The target was the DUF2867 domain-containing protein from Pseudoxanthomonas.

Target sequence: MTRLSRARTCAVPADSALRPAVGGAYFAHCAGIALPCAPASALQAYRDLAALVPGWFEGLMGMRNRAMRMLGMKDLGRIGATGAGDVCVGDKIGIFTVFGHTPDEIVLGDEDRHLRVTLSLQLKREDGAARLYCATVVERPNRLGRFYMLPVNPIHRLIVPYLLEHYARRLRDEHAPSTKDTP

Starting nanobody, numbered sequentially: QVQLVETGGGLVQAGGSLRLSCAASGRIFNLLVMAWFRQAPGTEREFVALIDPGGRTDYADSVKGRFVISRDNDKNMAYLQMNSLKSEDTAIYYCGAGLPFPGEDLRDASSYNYWGQGTQVTVSS

Co-folded model of the target and the binder:
């Protein structure tokens, strides 16, 4: 019986590479969700989630800023998203730099010296099931950074569960059993 | 993006002490496992010591009780205090760093993504 998966706030998993940063963080949030099937890798899950960000929301805020920056410099293009499945440490995917990855966890973050945002996606594969954890840590803002972080907590707590639930739903719909496909 | 520079190597008499330092650049130092490996001529690179982001340490049996690894997250530094040095400790010492992903063997050099150029330690008898 296939049921709608719900994202739940949870602790950052004890074995996550991001776990050591939680204790000293200004802001930490983790949401987990059961997936009906495992994506091929944490990197693939990240790419899939990034594609699900509502165009109206992230496009208005992030893409406007990125478009202005691109107009200020010659864009050399990013061919790293060629679909070979490999990225190197130091590559940028969207607005984040890859700090490391395995098939089961990817760690990314920004390079802003006023805000230090680090993100982890971790897959846990268990006997015919998978769980996906999205953890975000913001470390050591100065006094001005603390002021700017006030709205980030509620936005993150709303948007991340939304993306996770849409991802789980998309995976369910793509892999849902059908009377036409059942042998 | 993370760059590692070792210092503190040199010549020391057996029984003496030496302190190696590893300076790391980059903003994710607090997430990294820091480790020391060494390689003597004609041998494979050998695990010496590691310290995880929370301060948990592990040592090769050959150096337990003599070497102490530590870290300073505010300065992005890792240190290896080497006491009671023996001639068999002569090697090039490398600082390595990597994220502590589950299932990785942190005593294996392949688990580390960043490496310094190495510093020579020579113990004269």
């Amino acid at each position: 019986m296939t049921r709608l998966s719900r994202a739940r706030t949870c602790a950052v998993p004890a074995d996550s590479a991001l776990r050591p940063a939680v204790g000293g963080a200004y802001f930490a949030h983790c949401a987990g969700i059961a997936l009906p099937c495992a994506p091929a890798s944490a990197l693939q899950a990240y790419r899939d989630l990034a594609a699900l960000v509502p165009g109206w929301f992230e496009g208005l805020m992030g893409m406007r800023n990125r478009a202005m920056r691109m107009l200020g410099m010659k864009d050399l293009g990013r061919i790293g998203a060629t679909g070979a499945g490999d990225v190197c440490v130091g590559d940028k995917i969207g607005i984040f730099t890859v700090f490391g990855h395995t098939p089961d966890e990817i760690v990314l973050g920004d390079e802003d010296r006023h805000l230090r945002v680090t993100l982890s996606l971790q897959l846990k594969r268990e006997d015919g099931a998978a769980r996906l954890y999205c953890a975000t840590v913001v470390e050591r803002p100065n006094r001005l950074g603390r002021f700017y972080m006030l709205p980030v907590n509620p936005i993150h707590r709303l948007i991340v569960p939304y993306l996770l639930e849409h991802y789980a739903r998309r995976l369910r719909d793509e892999h849902a059993p059908s009377t036409k496909d059942t042998p | 993006q993370v760059q590692l520079v070792e210092t503190g190597g040199g010549l020391v008499q057996a029984g003496g002490s030496l302190r190696l330092s590893c300076a790391a650049s980059g903003r994710i130092f607090n997430l990294l496992v820091m480790a020391w490996f060494r390689q003597a001529p004609g041998t494979e690179r050998e695990f010496v010591a590691l310290i995880d982001p929370g301060g948990r340490t592990d040592y090769a049996d050959s150096v337990k009780g003599r070497f102490v690894i530590s870290r300073d997250n505010d300065k992005n530094m890792a240190y290896l205090q080497m006491n009671s040095l023996k001639s068999e400790d002569t090697a090039i010492y490398y600082c390595g760093a990597g994220l502590p992903f589950p299932g990785e063997d942190l005593r294996d050099a392949s688990s580390y993504n960043y490496w310094g150029q190495g510093t020579q330690v020579t113990v004269s008898s």

All structures and binding effects here were computed predictions, with no experimental measurements behind them.

## Round 1: Positions 27 and 102

The binder received leucine in place of Arg27 in CDR1 and alanine in place of Pro102 in CDR3. Arg27 had touched the target's Phe99 and Arg116 and hydrogen-bonded to Thr118 and the Asp110 backbone, while Pro102 met target Asp15.

With both adopted, the target was predicted to be held more tightly, making this the running best. Leu27 made no steady contact, Ala102 still met Asp15, and binder Asn30 gained a hydrogen bond to Arg116. Removing a positive charge beside Arg116 may have helped, though neither replacement was isolated.

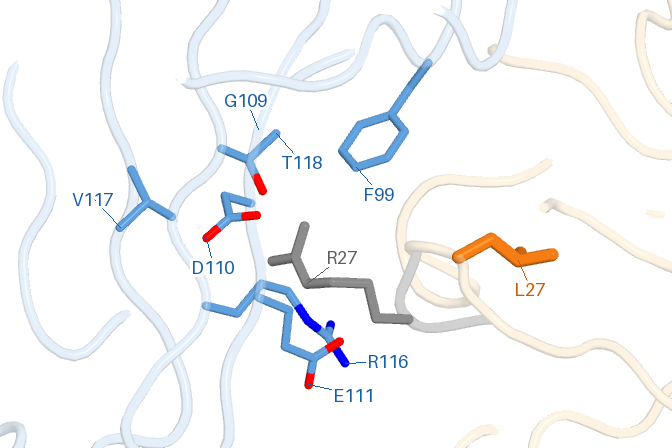
Leucine in place of Arg27 near target Phe99, Asp110, Arg116 and Thr118, with the old side chain gray, the new one orange and target residues blue. Throughout, dashed lines are the polar contacts of just the one model drawn; the discussion ignores those that don't recur across predictions.

## Round 2: Position 28

Threonine went in place of Ile28, which had rested against the target's Phe99.

Checked in silico, it looked like a downgrade and was dropped. Thr28 only grazed Phe99, Arg116 and Thr118, and binder Leu99 lost target Ala17. A smaller, polar side chain probably covered the aromatic ring less well.

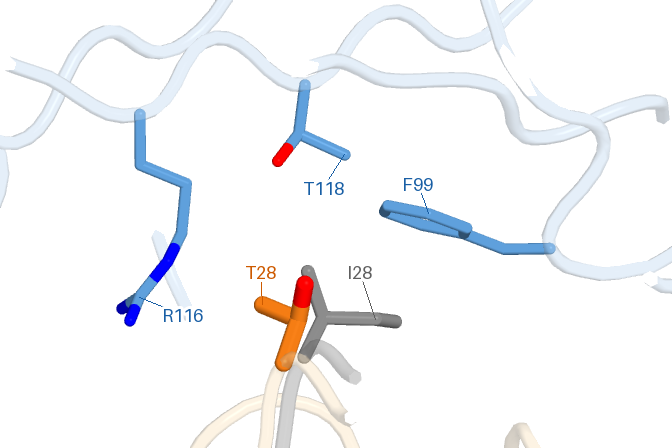
Threonine in place of Ile28, with target Phe99, Arg116 and Thr118.

## Round 3: Positions 28, 54 and 100

This round put proline in place of Ile28, glutamate in place of Gly54 in CDR2, and arginine in place of Pro100. Ile28 had touched target Phe99 and Pro100 target Ala17, while Gly54 had no steady partner.

The predicted consequence was strengthened binding, and all three were carried forward. Pro28 kept the Phe99 contact, Glu54 found no steady partner, Arg100 brushed target Asp15, Ala17 and Pro20, and binder Leu99 lost Ala17. These contacts did not explain the gain, though proline may have stiffened CDR1.

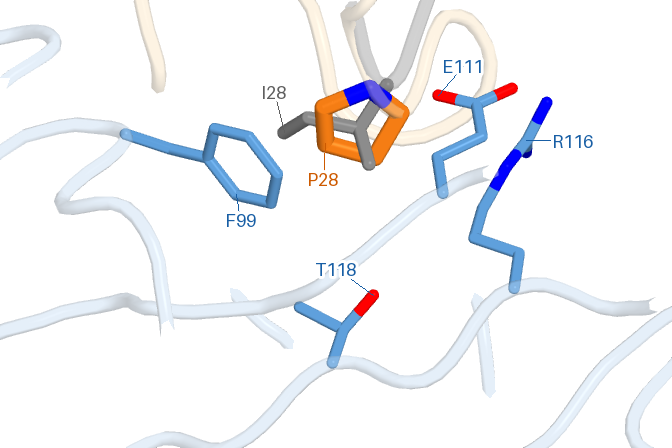
Proline in place of Ile28, with target Phe99, Glu111, Arg116 and Thr118.

## Round 4: Positions 101 and 113

Isoleucine went in place of Phe101 and arginine in place of Asn113, both in CDR3. Phe101 had spanned the target's Ala17, Gly100, His101, Thr102, Glu105 and Val107, and Asn113 had touched target Val89.

Introducing the pair lowered predicted binding sharply, so it was discarded. Ile101 reached only His101 and Thr102, and Arg113 skimmed Val89. Losing a broad, flat ring across the target's strands was the likelier cause.

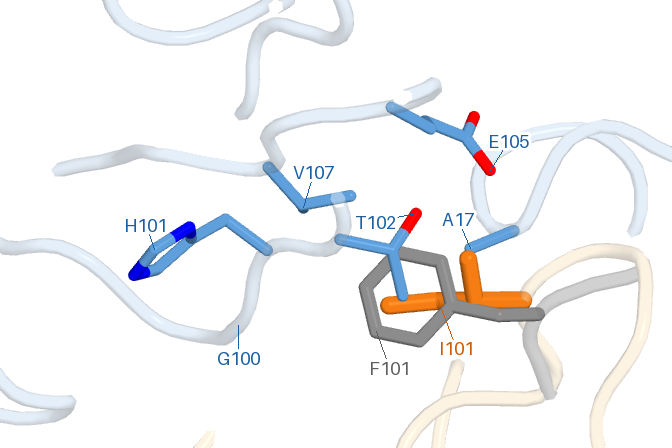
Isoleucine in place of Phe101, with target Ala17, Gly100, His101, Thr102, Glu105 and Val107.

## Round 5: Positions 27 and 29

Next came tyrosine in place of Leu27 and isoleucine in place of Phe29. Leu27 had lightly touched target Phe99, Glu111 and Arg116, and Phe29 had grazed Arg116.

With these, the modelled hold was far weaker than the running best's. The binder could not be placed reliably, so no new contacts could be read. Phe29 may have supported CDR1 from within, but either replacement could have been responsible.

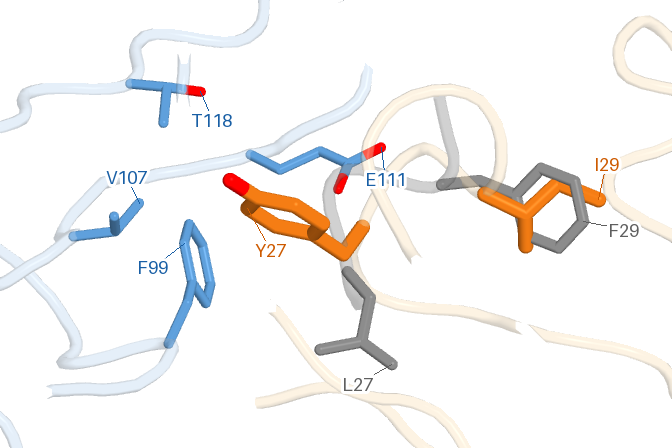
Tyrosine in place of Leu27 and isoleucine in place of Phe29, laid onto the earlier pose near target Phe99, Val107, Glu111 and Thr118.

## Round 6: Positions 99 and 101

The binder took aspartate in place of Leu99 and tyrosine in place of Phe101. Leu99 had lain against target Phe99, Gly100 and Val107, adjoining Phe101's broad patch.

In silico this looked like a major downgrade and was set aside. No trustworthy pose emerged. Burying a charge against nonpolar residues was plausibly costly, and tyrosine's hydroxyl may also have fitted poorly.

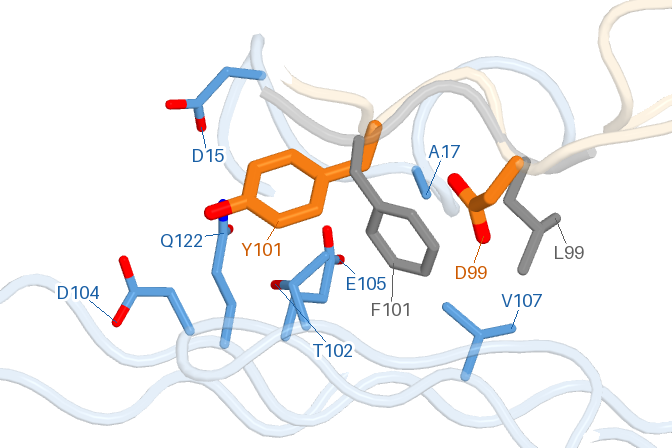
Aspartate in place of Leu99 and tyrosine in place of Phe101, overlaid on the earlier pose near target Ala17, Thr102, Glu105 and Val107.

## Round 7: Position 27

Phenylalanine went in place of Leu27, which had only skimmed target Phe99, Glu111 and Arg116.

The computed consequence was roughly preserved binding, and leucine stayed. Phe27 settled against Phe99, so an aromatic ring fitted here, but the added contact apparently bought little.

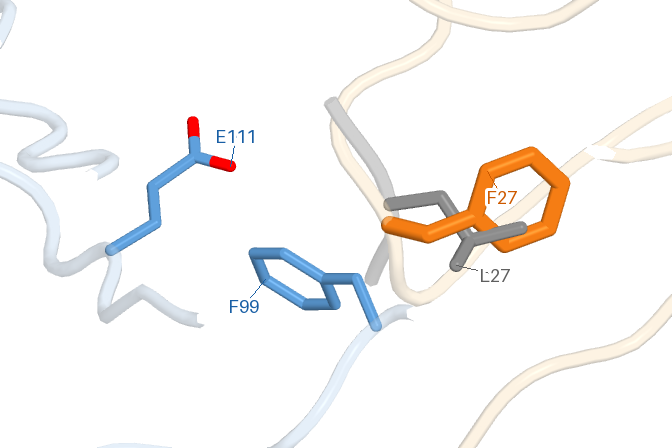
Phenylalanine in place of Leu27, with target Phe99 and Glu111.

## Round 8: Positions 27 and 101

This variant had arginine in place of the lightly engaged Leu27 and leucine in place of Phe101, whose ring stretched from target Ala17 to Val107.

Introducing both cut predicted binding steeply, and neither was kept. Arg27 formed a salt bridge with target Glu111 but sat near the like-charged Arg116. Leu101 missed Ala17 and Val107. Elsewhere, binder Tyr114 lost its hydrogen bond to the target's Phe99 backbone, and Leu99 and Ala102 lost target Gly100 and Asp15. New contacts from binder Ala102 and Glu104 to target Glu105 and Thr102 evidently did not compensate.

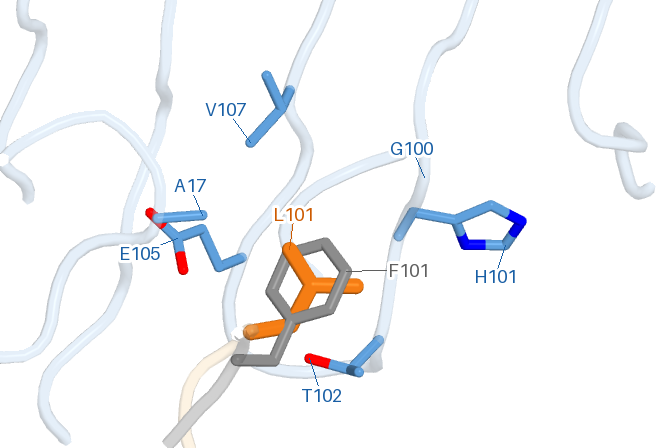
Leucine in place of Phe101, with target Ala17, Gly100, His101, Thr102, Glu105 and Val107.

## Round 9: Position 113

Aspartate went in place of Asn113, which had leaned on the target's Val89.

With it adopted, the target was expected to be held more tightly, and this became the running best. Asp113 left Val89 and only brushed target Phe99 and Gly100. The gain belonged to this one replacement, but the contacts did not account for it.

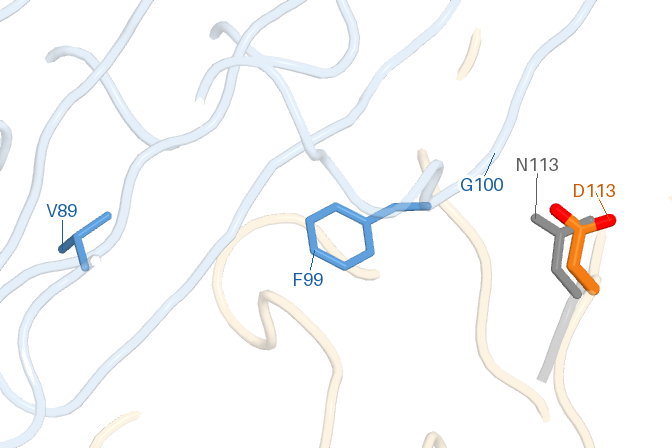
Aspartate in place of Asn113, with target Val89, Phe99 and Gly100.

## Round 10: Positions 101, 104 and 113

The replacements were leucine in place of Phe101, threonine in place of Glu104 and serine in place of Asp113. Phe101 had covered its usual patch, Glu104 had grazed target Thr102, and Asp113 had brushed target Phe99 and Gly100.

The computed check showed a large downgrade, leaving the running best unchanged. Leu101 again missed Ala17 and Val107, Thr104 had no steady partner, Ser113 touched Val89, and binder Ala102 lost Asp15. The repeated pattern suggested that leucine could not stand in for the ring.

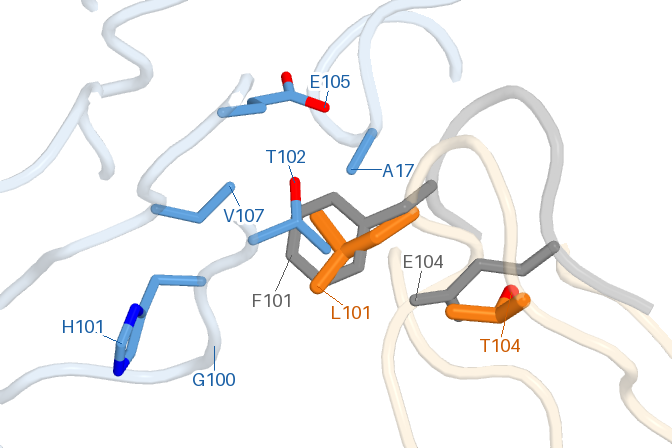
Leucine in place of Phe101 and threonine in place of Glu104, with target Ala17, Gly100, His101, Thr102, Glu105 and Val107.

## Round 11: Positions 27 and 102

Arginine went in place of both Leu27, which had skimmed target Phe99 and Arg116, and Ala102, which had touched target Asp15.

The predicted consequence was weakened binding, so both were dropped. Arg27 lay against Phe99, and Arg102 formed a salt bridge with Asp15. Those favorable-looking contacts did not explain the loss.

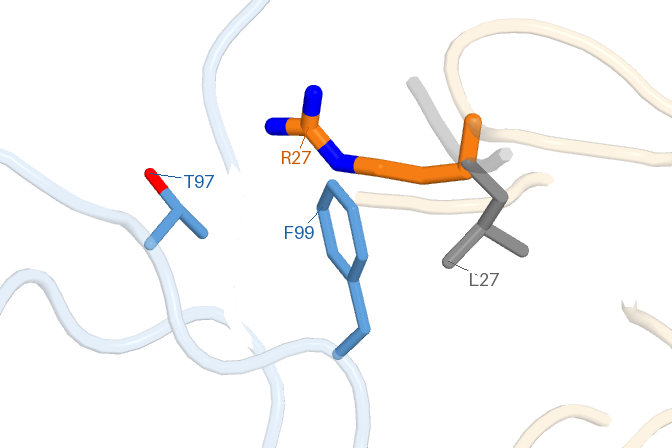
Arginine in place of Leu27, with target Thr97 and Phe99.

## Round 12: Positions 31 and 53

This round put arginine in place of Leu31 and serine in place of Pro53. Leu31 had nestled against target Leu18, Pro20 and Ala21, and Pro53 against Pro20.

Introducing them lowered predicted binding drastically, and they were rejected. The pose became uncertain. Charged and polar side chains presumably suited this small hydrophobic patch poorly.

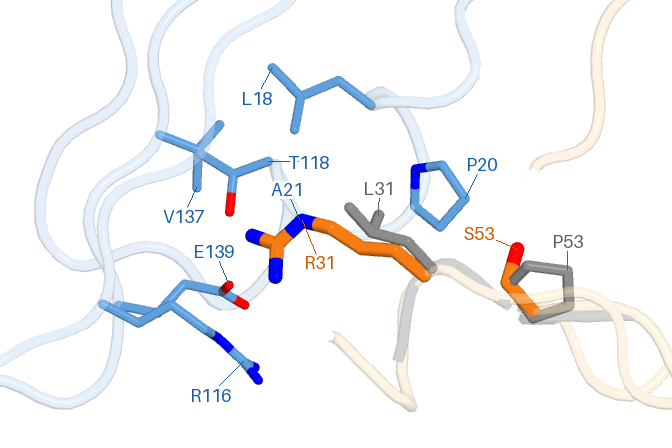
Arginine in place of Leu31 and serine in place of Pro53, superimposed on the earlier pose near target Leu18, Pro20 and Ala21.

## Round 13: Positions 102 and 104

Arginine went in place of Ala102, beside target Asp15, and isoleucine in place of Glu104, which had grazed target Thr102.

With both, the modelled hold was about equally tight, and the running best stood. Arg102 again paired with Asp15, while Ile104 had no steady contact. An exposed salt bridge may gain little over interactions with water. The result also hinted that Arg27 had caused round 11's loss.

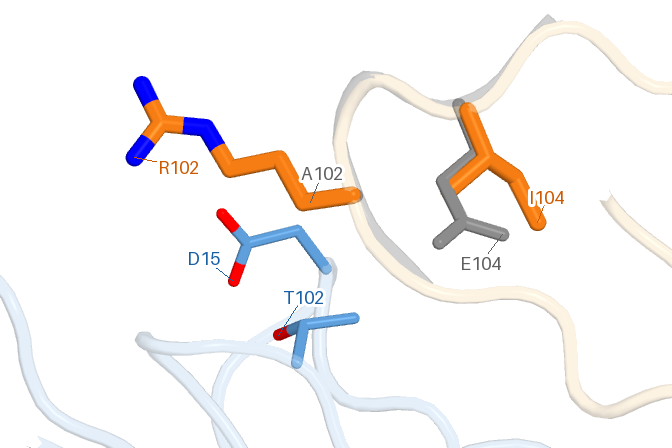
Arginine in place of Ala102 and isoleucine in place of Glu104, with target Asp15 and Thr102.

## Round 14: Positions 27, 28 and 30

CDR1 received isoleucine in place of Leu27, arginine in place of Pro28 and glutamine in place of Asn30. Leu27 had skimmed target Phe99 and Arg116, Pro28 had rested on Phe99, and Asn30 had hydrogen-bonded to target Arg116 and Glu139.

In silico the trio looked like a severe downgrade and was discarded. No dependable pose was found. Arginine may have been repelled by Arg116, or the longer glutamine may have spoiled the hydrogen bonds.

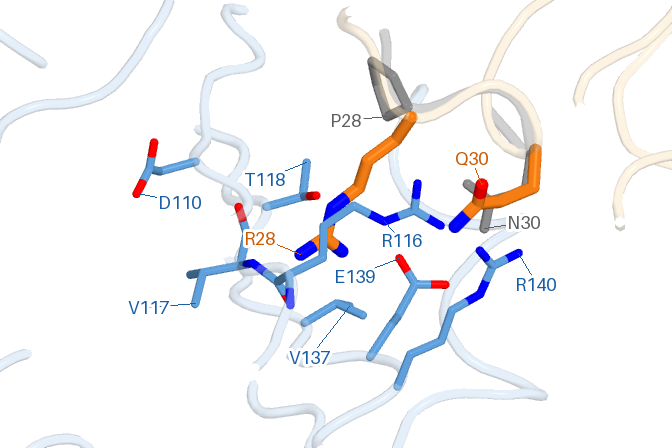
Arginine in place of Pro28 and glutamine in place of Asn30, laid onto the earlier pose near target Arg116, Thr118 and Glu139.

## Round 15: Positions 26, 28 and 31

The binder took aspartate in place of Gly26, serine in place of Pro28 and valine in place of Leu31. Gly26 had grazed target Phe99, Pro28 had rested on it, and Leu31 had met target Leu18, Pro20 and Ala21.

The computed consequence was weakened binding, and none was retained. Val31 kept all three partners, but Asp26 sat near the target's like-charged Glu111. Ser28 traded Phe99 for Arg116 and a hydrogen bond to Glu139, while binder Asn30 lost its Arg116 bond and touched Ala21. Repulsion and lost nonpolar contact could both have contributed.

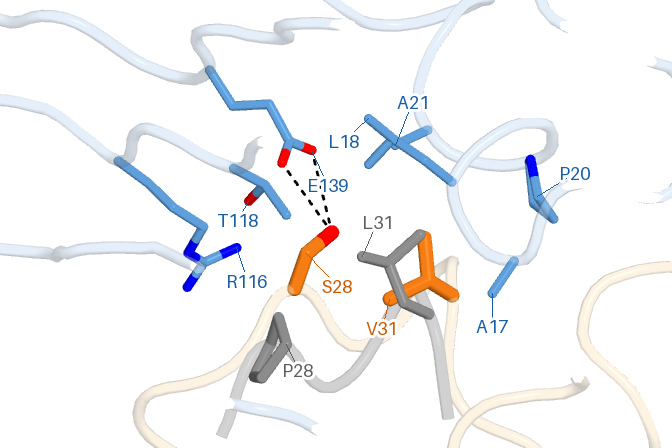
Serine in place of Pro28 and valine in place of Leu31, with target Leu18, Pro20, Ala21, Arg116 and Glu139.

## Round 16: Positions 30, 31 and 113

Serine went in place of Asn30, tyrosine in place of Leu31 and leucine in place of Asp113. Asn30 had bonded to target Arg116 and Glu139, Leu31 had covered the patch around target Pro20, and Asp113 had brushed target Phe99 and Gly100.

Introducing these reduced predicted binding greatly, so the running best remained. Ser30 bonded only to Glu139. Tyr31 lost Pro20 but reached Glu139 and hydrogen-bonded to target Thr118. Leu113 touched Val89, and binder Leu99 lost Gly100. The new contacts apparently could not offset the lost ones or the removal of Asp113.

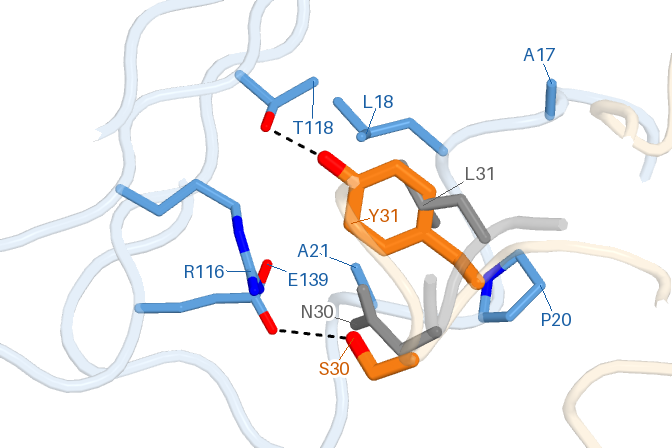
Serine in place of Asn30 and tyrosine in place of Leu31, with target Leu18, Pro20, Ala21, Arg116, Thr118 and Glu139.

## What the predictions favored

The overall best came from round 9 and carried Leu27, Pro28, Glu54, Arg100, Ala102 and Asp113. It had a confidently modelled interface and was predicted to bind far better than the start.

Final sequence: QVQLVETGGGLVQAGGSLRLSCAASGLPFNLLVMAWFRQAPGTEREFVALIDPEGRTDYADSVKGRFVISRDNDKNMAYLQMNSLKSEDTAIYYCGAGLRFAGEDLRDASSYDYWGQGTQVTVSS

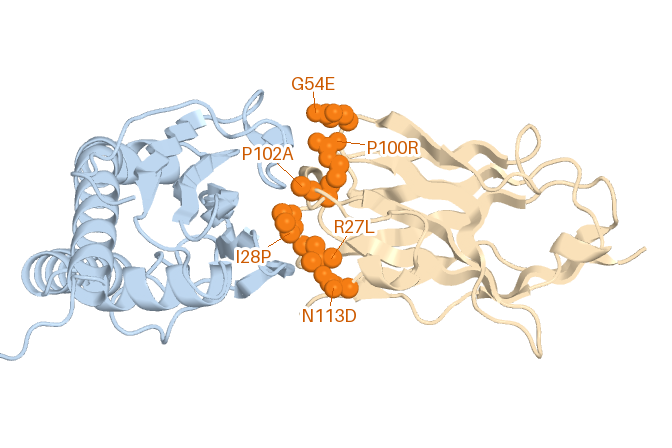
The whole final complex, with the target pale blue, the binder pale orange and side chains differing from the start as orange spheres.

The predictions favored a nonpolar CDR3 core, with Phe101 spanning target Ala17 and the strands around His101, and Leu99 against target Phe99, Gly100 and Val107. They also favored nonpolar binder residues at 28, against target Phe99, and at 31 and 53, around target Pro20. Polar anchoring came from Asn30, bridging target Arg116 and Glu139, and Tyr114, bonded to the target's Phe99 backbone. Aspartate beat asparagine at 113, and leucine or phenylalanine served at 27.

The things to avoid, mostly inferred from combined replacements, were aliphatic substitutes for Phe101, polar or charged side chains on the hydrophobic patches, and like charges near target Arg116 or Glu111. Extra salt bridges brought no evident predicted gain.